Fitting a nanobody to a charged site on deoxyribose-phosphate aldolase

A surface that mixes acidic and basic side chains with small nonpolar patches poses an awkward problem: a binder must cover the patches while giving partners to the polar groups it shields from water. Here that surface belongs to deoxyribose-phosphate aldolase from Mycoplasmopsis synoviae, and the binder is a nanobody. Every structure and every verdict on binding comes from computation, not measurement.

Target sequence: MNFNQLIDHTYLKPEATKKNIDNLIMQGFEHNFFSVCVNSIWVKYVKEKIKKLNSNLKITAVVGFPLGASITQAKAHEAKLAVEHGADEIDMVIAVGFLKQKDYEYVLNDIKSVKKAIGNKVLKIIIETALLTKEEIKKATEIVLKSGAEFIKTSTGFSYRGASLDDVVTMKSVIKDQKLEIKAAGGISTLEDMQKMHEAGATRFGLSKSVEILKNQKVETKY

Starting nanobody: DVQLVESGGGLVQAGGSLRLSCAASGFTFENYHMYWGRQAPGKGREWVSFISSASRSIAYASSVKGRFTISRDNAKNTLYLQMNNLKPEDTALYYCAKRDHGEVNAAVSWGQGTQVTVSS

A model of the two together, with the target as the first chain:
Amino acid sequence: MNFNQLIDHTYLKPEATKKNIDNLIMQGFEHNFFSVCVNSIWVKYVKEKIKKLNSNLKITAVVGFPLGASITQAKAHEAKLAVEHGADEIDMVIAVGFLKQKDYEYVLNDIKSVKKAIGNKVLKIIIETALLTKEEIKKATEIVLKSGAEFIKTSTGFSYRGASLDDVVTMKSVIKDQKLEIKAAGGISTLEDMQKMHEAGATRFGLSKSVEILKNQKVETKY
Amino acid sequence: DVQLVESGGGLVQAGGSLRLSCAASGFTFENYHMYWGRQAPGKGREWVSFISSASRSIAYASSVKGRFTISRDNAKNTLYLQMNNLKPEDTALYYCAKRDHGEVNAAVSWGQGTQVTVSS
Repeated sequence: MNFNQLIDHTYLKPEATKKNIDNLIMQGFEHNFFSVCVNSIWVKYVKEKIKKLNSNLKITAVVGFPLGASITQAKAHEAKLAVEHGADEIDMVIAVGFLKQKDYEYVLNDIKSVKKAIGNKVLKIIIETALLTKEEIKKATEIVLKSGAEFIKTSTGFSYRGASLDDVVTMKSVIKDQKLEIKAAGGISTLEDMQKMHEAGATRFGLSKSVEILKNQKVETKY
Repeated sequence: DVQLVESGGGLVQAGGSLRLSCAASGFTFENYHMYWGRQAPGKGREWVSFISSASRSIAYASSVKGRFTISRDNAKNTLYLQMNNLKPEDTALYYCAKRDHGEVNAAVSWGQGTQVTVSS
């Protein structure tokens, strides 16, 4: 199968310029990726460009990104504005420190507040698996299952590793036959790696080297 | 028991259309990602299309993209494949499928299949 419609084509560097964003949009359009994934300040610009292309390309925006350490009201307001500016899907980062100190109600309420702010738009929850133990990944997955979010997502791209196959397997072991999809972000160097993660349960992929991977060119899996 | 029952196959001329259905039972259909696969005479099975449980993620084999459309109706526990502009190469036994849960590389559950024959 061709995985191009499972890809959120991503450029999230803080130094991104209009030139970087233009290239991202054109690659998303030319390769029929599902969405482009950008920081919230770019959403309005991206929406205008996609309209001029008369394209079905979707927009994913990140919020509370990459640290997850913004206060809940700020995350929710950023998400609301991103949707108003044209985002179709929102990726938020959990409060990782609150998960580690076992304040599960804070983590749950943080997610629910953002979900409420965006209504029926897709919400994906980045747990940053590189910072978590296997047991913390399981717990975070349980919290996301209760939250009303549509996806759990592995990684921001700003930690020391991206997704691993074990991350996806661990998430799926908790999800089983419940409603929650998995987005694997990073950690994919070949098309075969992507296929293995899909077979393990991932249904969306966050990639910055999407064109190279789909051409079956090996890419470096470091951020 | 998991049951996947395909229907809607038949004989059609090249350029024609067919709509396949797959009736699912014995599992919580709305929670499973679903596939269409096919097997041409003398060839192995190949994946044709994929749709996630809530229809948010969809994929096609390159050979059918732009001609085939996968969809699902979770209220009716039914998977669909709309096949347009059919070619003789599309002649195959078409299966719907799901992956079992709980293990990496979990077994795939297949239906019995429905025959599609495209004449020149």

Numbering is sequential along each chain, not by an antibody scheme. At the start, binder Y35 and F50 meet target M1 and H198, the CDR2 loop lies across target E181, T203 and R204, and CDR3 reaches target K172 and E199. Each step makes one or more replacements in the parent, the best nanobody so far.

The first step, N31->Q/Y35->T/I58->S/H101->D, ranks far worse. In the parent, binder N31 and H101 hydrogen-bond to the backbone of target D177, Y35 bonds to target H198, and I58 only grazes the surface. The variant cannot be placed reliably, and no single replacement can be blamed.

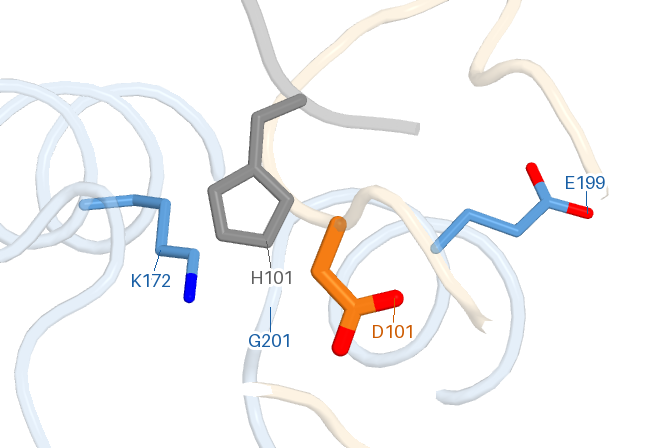
H101->D with target K172, E199 and G201, the old binder overlaid on the new pose; the old side chain is gray, the new one orange and target residues blue. In every panel, a dashed line is a polar contact in that particular model; the description keeps to bonds found in a majority of the models.

S57->N, in CDR2, is predicted to impair binding severely. The serine hydrogen-bonds to target R204 and the backbone of target T203. The larger amide may not fit these particular surroundings, though the model gives no dependable pose to check.

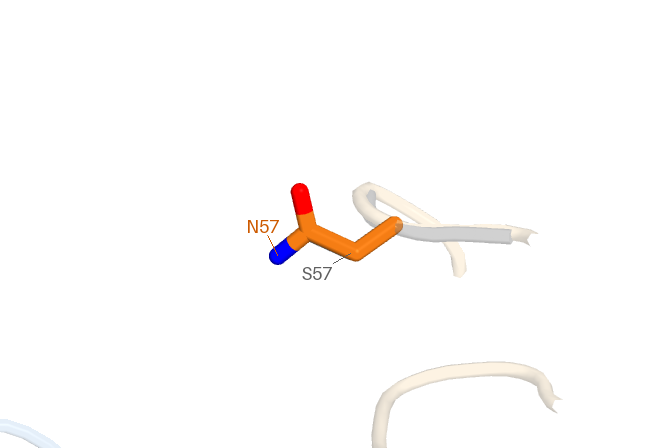
S57->N, with the old binder overlaid on the new pose and no target residue near enough to draw.

With E103->T in CDR3, the design ranks better and becomes the parent. The glutamate has no lasting contact, whereas threonine brushes target E199 and A200. So light a touch explains little, but removing a negative charge near an acidic target residue may help.

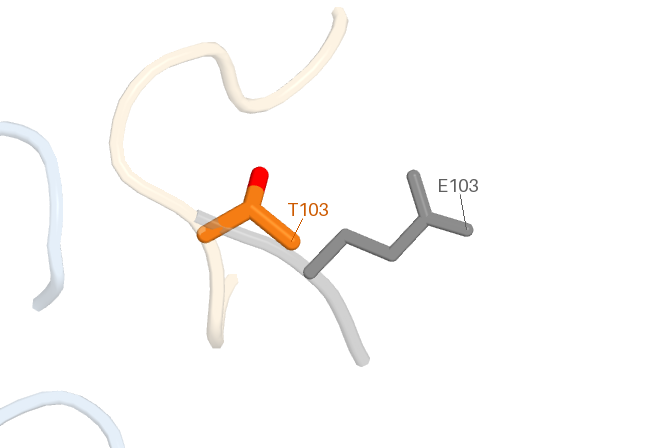
E103->T, with no target residue near enough to draw.

Y32->H/A59->K/H101->W/A106->N is expected to give a much weaker binder. The original residues lie against target D177, L6, K172 and, faintly, E199, respectively. A lysine beside nonpolar target L6 or a bulky tryptophan in CDR3 could be disruptive, but the pose is too uncertain to tell.

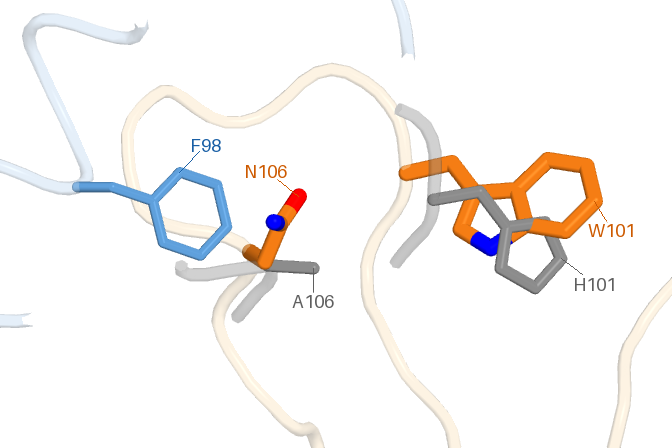
H101->W and A106->N with target F98, the old binder overlaid on the new pose.

The step E30->S/D100->E/V104->P/A106->G is predicted to be tolerated, without gain, so the parent stays. Binder position 30 loses its salt bridge to target K179, and binder R56 loses one to target E181. Meanwhile position 104 shifts from target L165 to V169 and gains a backbone hydrogen bond with target A200. These losses and gains may cancel.

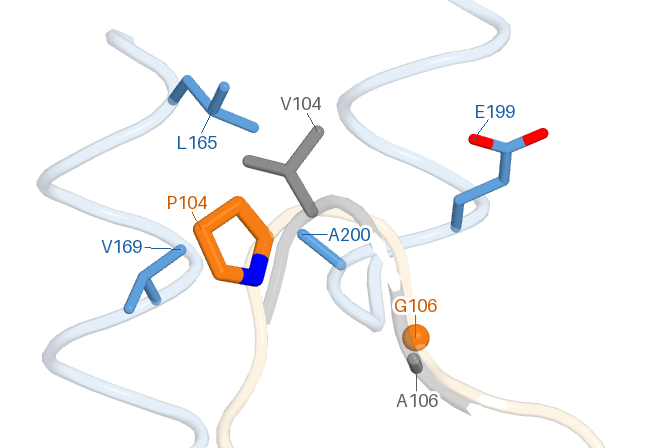
V104->P and A106->G with target L165, V169, E199 and A200.

S53->F/S57->N/H101->Y/V108->T is predicted to improve binding, and all four replacements carry forward. In CDR2, where S53 only grazes target E181, phenylalanine rests along target K179, L180 and E181. Binder N57 hydrogen-bonds to target E181 and R204, Y101 extends from target K172 to A200 and G201, and T108 makes no lasting contact. Credit cannot be divided, but the asparagine that ranks far worse alone is accommodated here, suggesting that its effect depends on its neighbours.

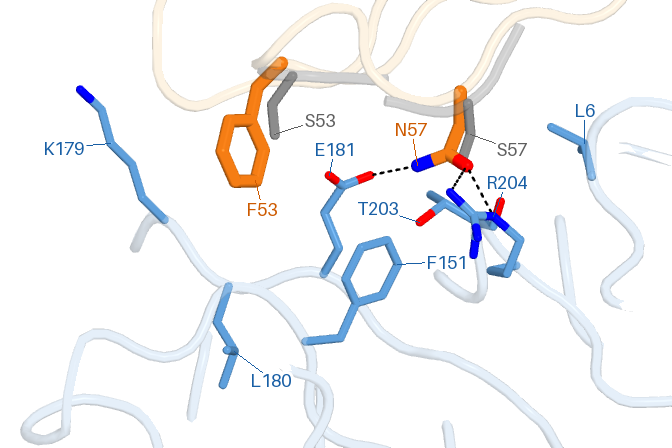
S57->N and S53->F with target L6, F151, K179, L180, E181, T203 and R204.

Against this new parent, E30->D/A54->G/V104->P/A106->G ranks worse. Aspartate keeps the charge at position 30 but loses the salt bridge to target K179, probably because it is shorter. The glycines give up faint contacts with target E181 and E199, and this time the proline finds no compensating contact.

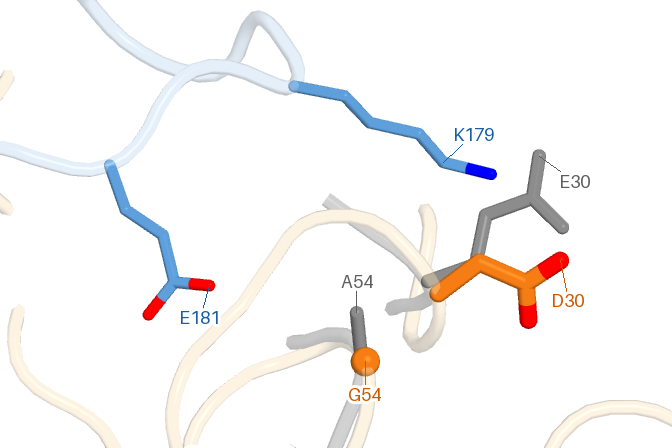
E30->D and A54->G with target K179 and E181.

F50->Q/F53->D/Y101->V/G102->Q is predicted to be very damaging. Three aromatic rings go at once, including that of binder F50, which covers target M1, H198 and T203. No reliable pose remains, plausibly because so much packing surface is removed.

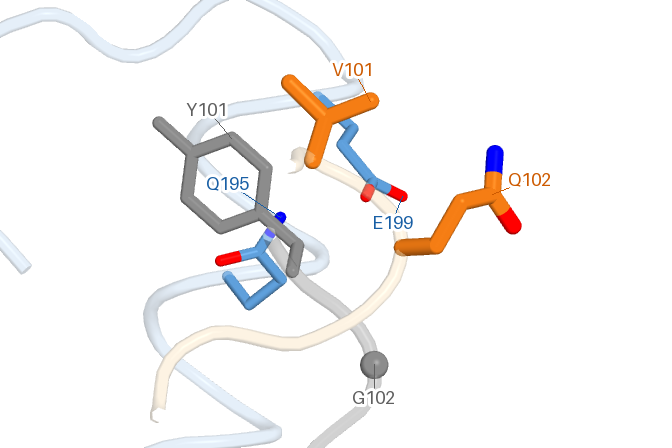
Y101->V and G102->Q with target Q195 and E199, the old binder overlaid on the new pose.

A weaker binder is expected from Y35->M in CDR1. Methionine still lies against target M1, but the tyrosine's packing and hydrogen bond with target H198 disappear. Nonpolar contact alone seems insufficient here, even with a new hydrogen bond from binder Y32 to target D177.

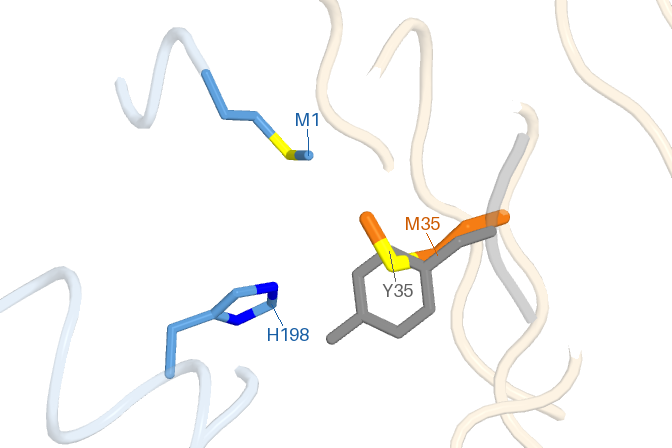
Y35->M with target M1 and H198.

A54->S, in CDR2, ranks about level with the parent and is not kept. The hydroxyl turns a faint contact with target E181 into a hydrogen bond, but binder R56 loses its salt bridge to that same carboxylate. One polar partner may simply be displacing another.

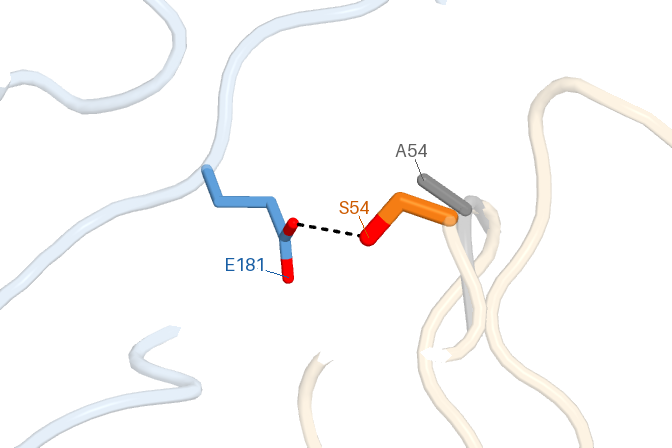
A54->S with target E181.

The CDR3 replacement Y101->L is predicted to be advantageous and gives the next parent. Leucine leaves target K172 and A200, keeps target G201 and adds target E199. Binder R99 now trades a hydrogen bond to that glutamate's backbone for a salt bridge, while the backbone of binder G102 bonds to it instead. The benefit may come from how the whole loop settles.

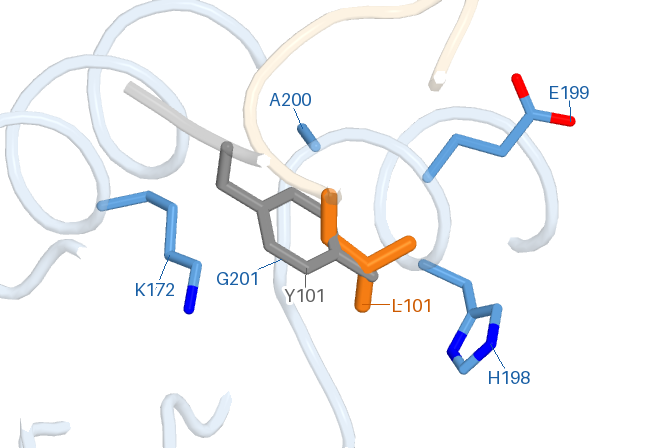
Y101->L with target K172, H198, E199, A200 and G201.

A106->N, also in CDR3, leaves the ranking essentially unchanged, and alanine stays. Asparagine sits more fully against target E199, and the binder framework picks up contacts with target E220 and Y223. Extra contacts evidently need not raise predicted affinity.

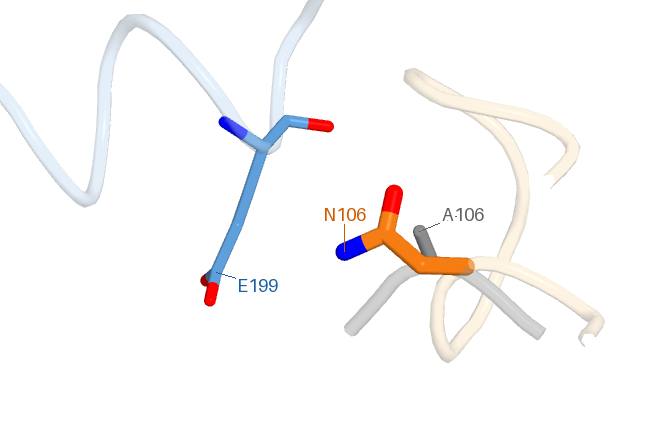
A106->N with target E199.

Y35->V ranks far worse. The short, branched side chain holds on to neither target M1 nor H198, and binder H33, F50 and A59 each lose some packing. Together with the methionine result, this suggests a graded requirement: losing target H198 costs something, and losing target M1 as well costs much more.

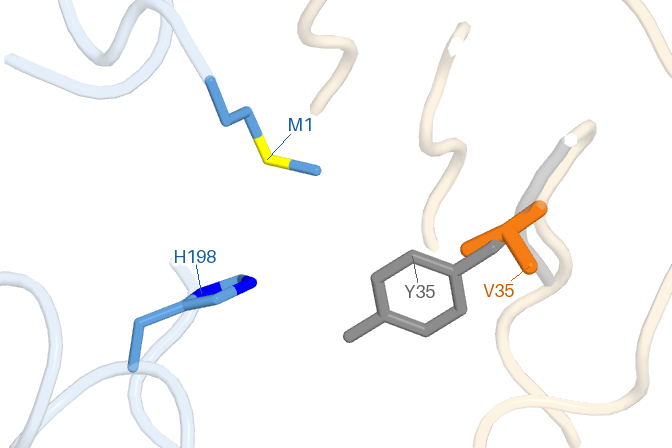
Y35->V with target M1 and H198.

For F53->D, the prediction is sharply impaired binding. The ring's contact with target K179, L180 and E181 gives way to a carboxylate close to target E181. Lost packing and repulsion between like charges probably both contribute.

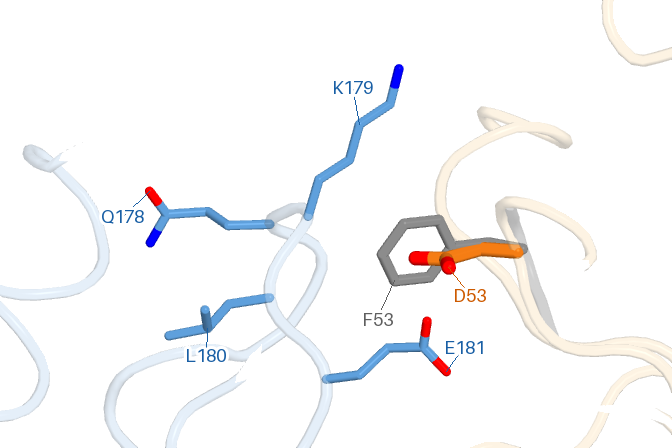
F53->D with target Q178, K179, L180 and E181.

R99->N, in CDR3, is expected to make a far weaker binder. Short, neutral asparagine cannot keep the salt bridge to target E199, and binder L101 also comes away from target E199 and G201. The arginine therefore appears to anchor this part of the loop.

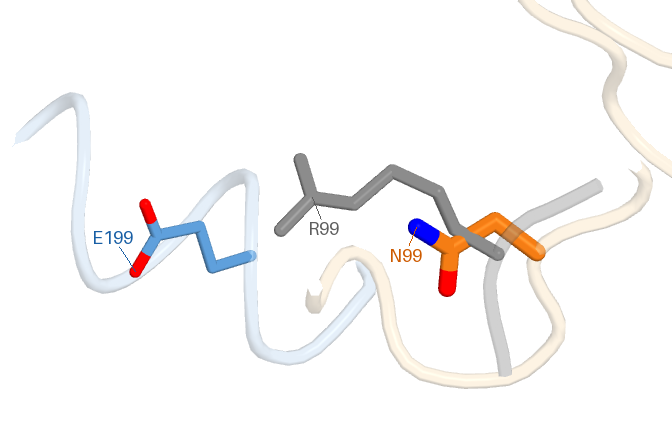
R99->N with target E199.

F53->H is predicted to be highly damaging. Histidine still touches target K179 and E181 and adds a hydrogen bond to the lysine's backbone, but it loses target L180, and binder S52 loses its bond to target E181. As the aspartate result also suggests, this spot seems to prefer a broad nonpolar face, which can lie along the hydrocarbon stems of charged residues.

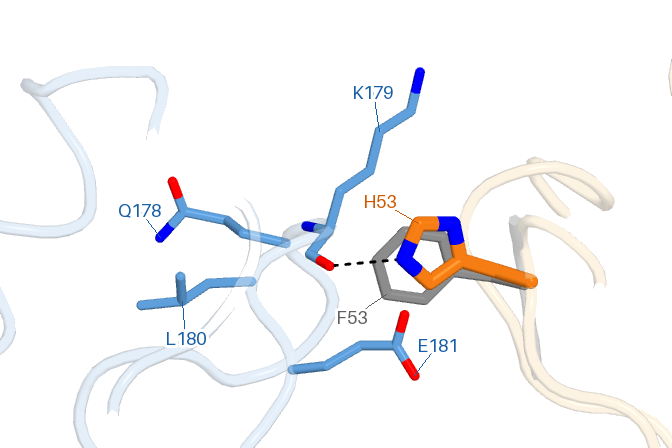
F53->H with target Q178, K179, L180 and E181.

With F50->I in CDR2, the design ranks far worse. Phenylalanine spans target M1, L6, H198 and T203, whereas the isoleucine variant has no trustworthy placement. Both residues are hydrophobic, so the ring's reach and flat shape probably matter.

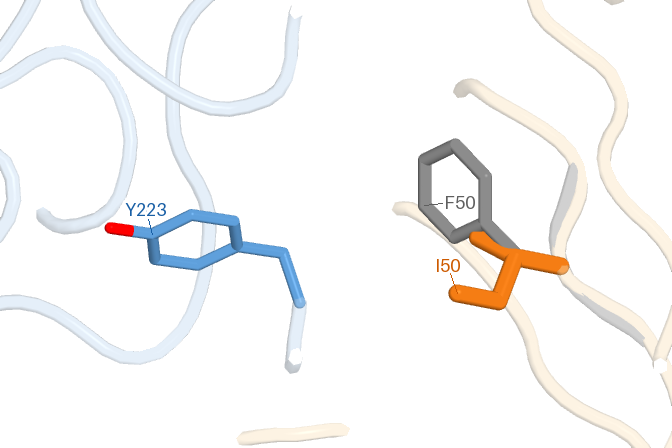
F50->I with target Y223, the old binder overlaid on the new pose.

L101->H is predicted to be tolerated but no better, so leucine stays. Histidine contacts target K172, A200 and G201 and hydrogen-bonds to the backbone of target E199, perhaps offsetting the bonds that binder R99 and G102 lose to that glutamate. Since the original histidine matches leucine, which outranks tyrosine, H101->Y is unlikely to explain the gain in the step that introduced it.

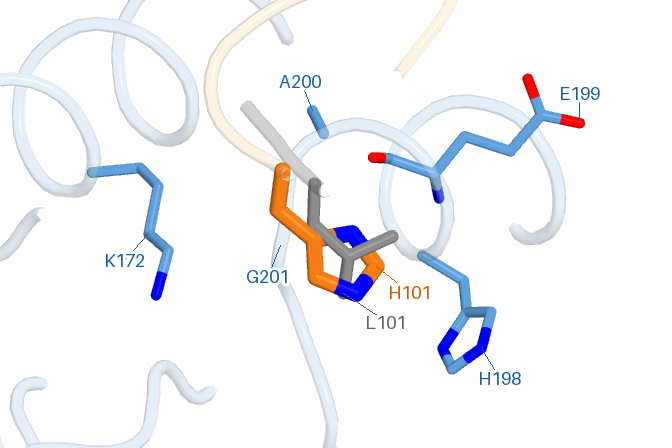
L101->H with target K172, H198, E199, A200 and G201.

The best design overall is the parent produced by Y101->L, which differs from the start by S53->F/S57->N/H101->L/E103->T/V108->T. It ranks far better than the starting nanobody, and its interface is modelled with confidence.

Final nanobody: DVQLVESGGGLVQAGGSLRLSCAASGFTFENYHMYWGRQAPGKGREWVSFISFASRNIAYASSVKGRFTISRDNAKNTLYLQMNNLKPEDTALYYCAKRDLGTVNAATSWGQGTQVTVSS

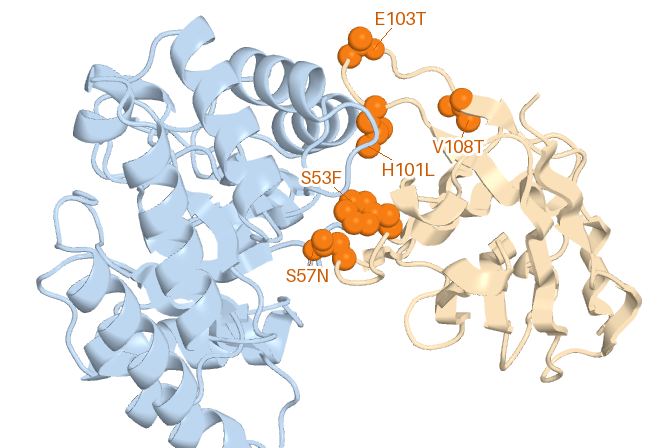
The final complex, with the target pale blue, the binder pale orange and side chains that differ from the start as orange spheres.

Against this target, the predictions favor three aromatic binder residues: F50 over target M1, L6, H198 and T203, F53 along target K179 to E181, and Y35 touching target M1 while hydrogen-bonding to target H198. Around them they favor partners for the target's charges, most clearly binder R99 for target E199. In the best model, binder S52, R56 and N57 surround target E181, although N57 suits only some backgrounds. Binder E30 pairs with target K179, but its own contribution is never isolated.

In CDR3, the predictions favor leucine or histidine at 101 and threonine over glutamate at 103, while serine at 54 in CDR2 and asparagine at 106 make little difference. They argue against methionine or valine at 35, a smaller aliphatic residue at 50, a polar or acidic residue at 53, and a short, neutral side chain in place of the arginine at 99.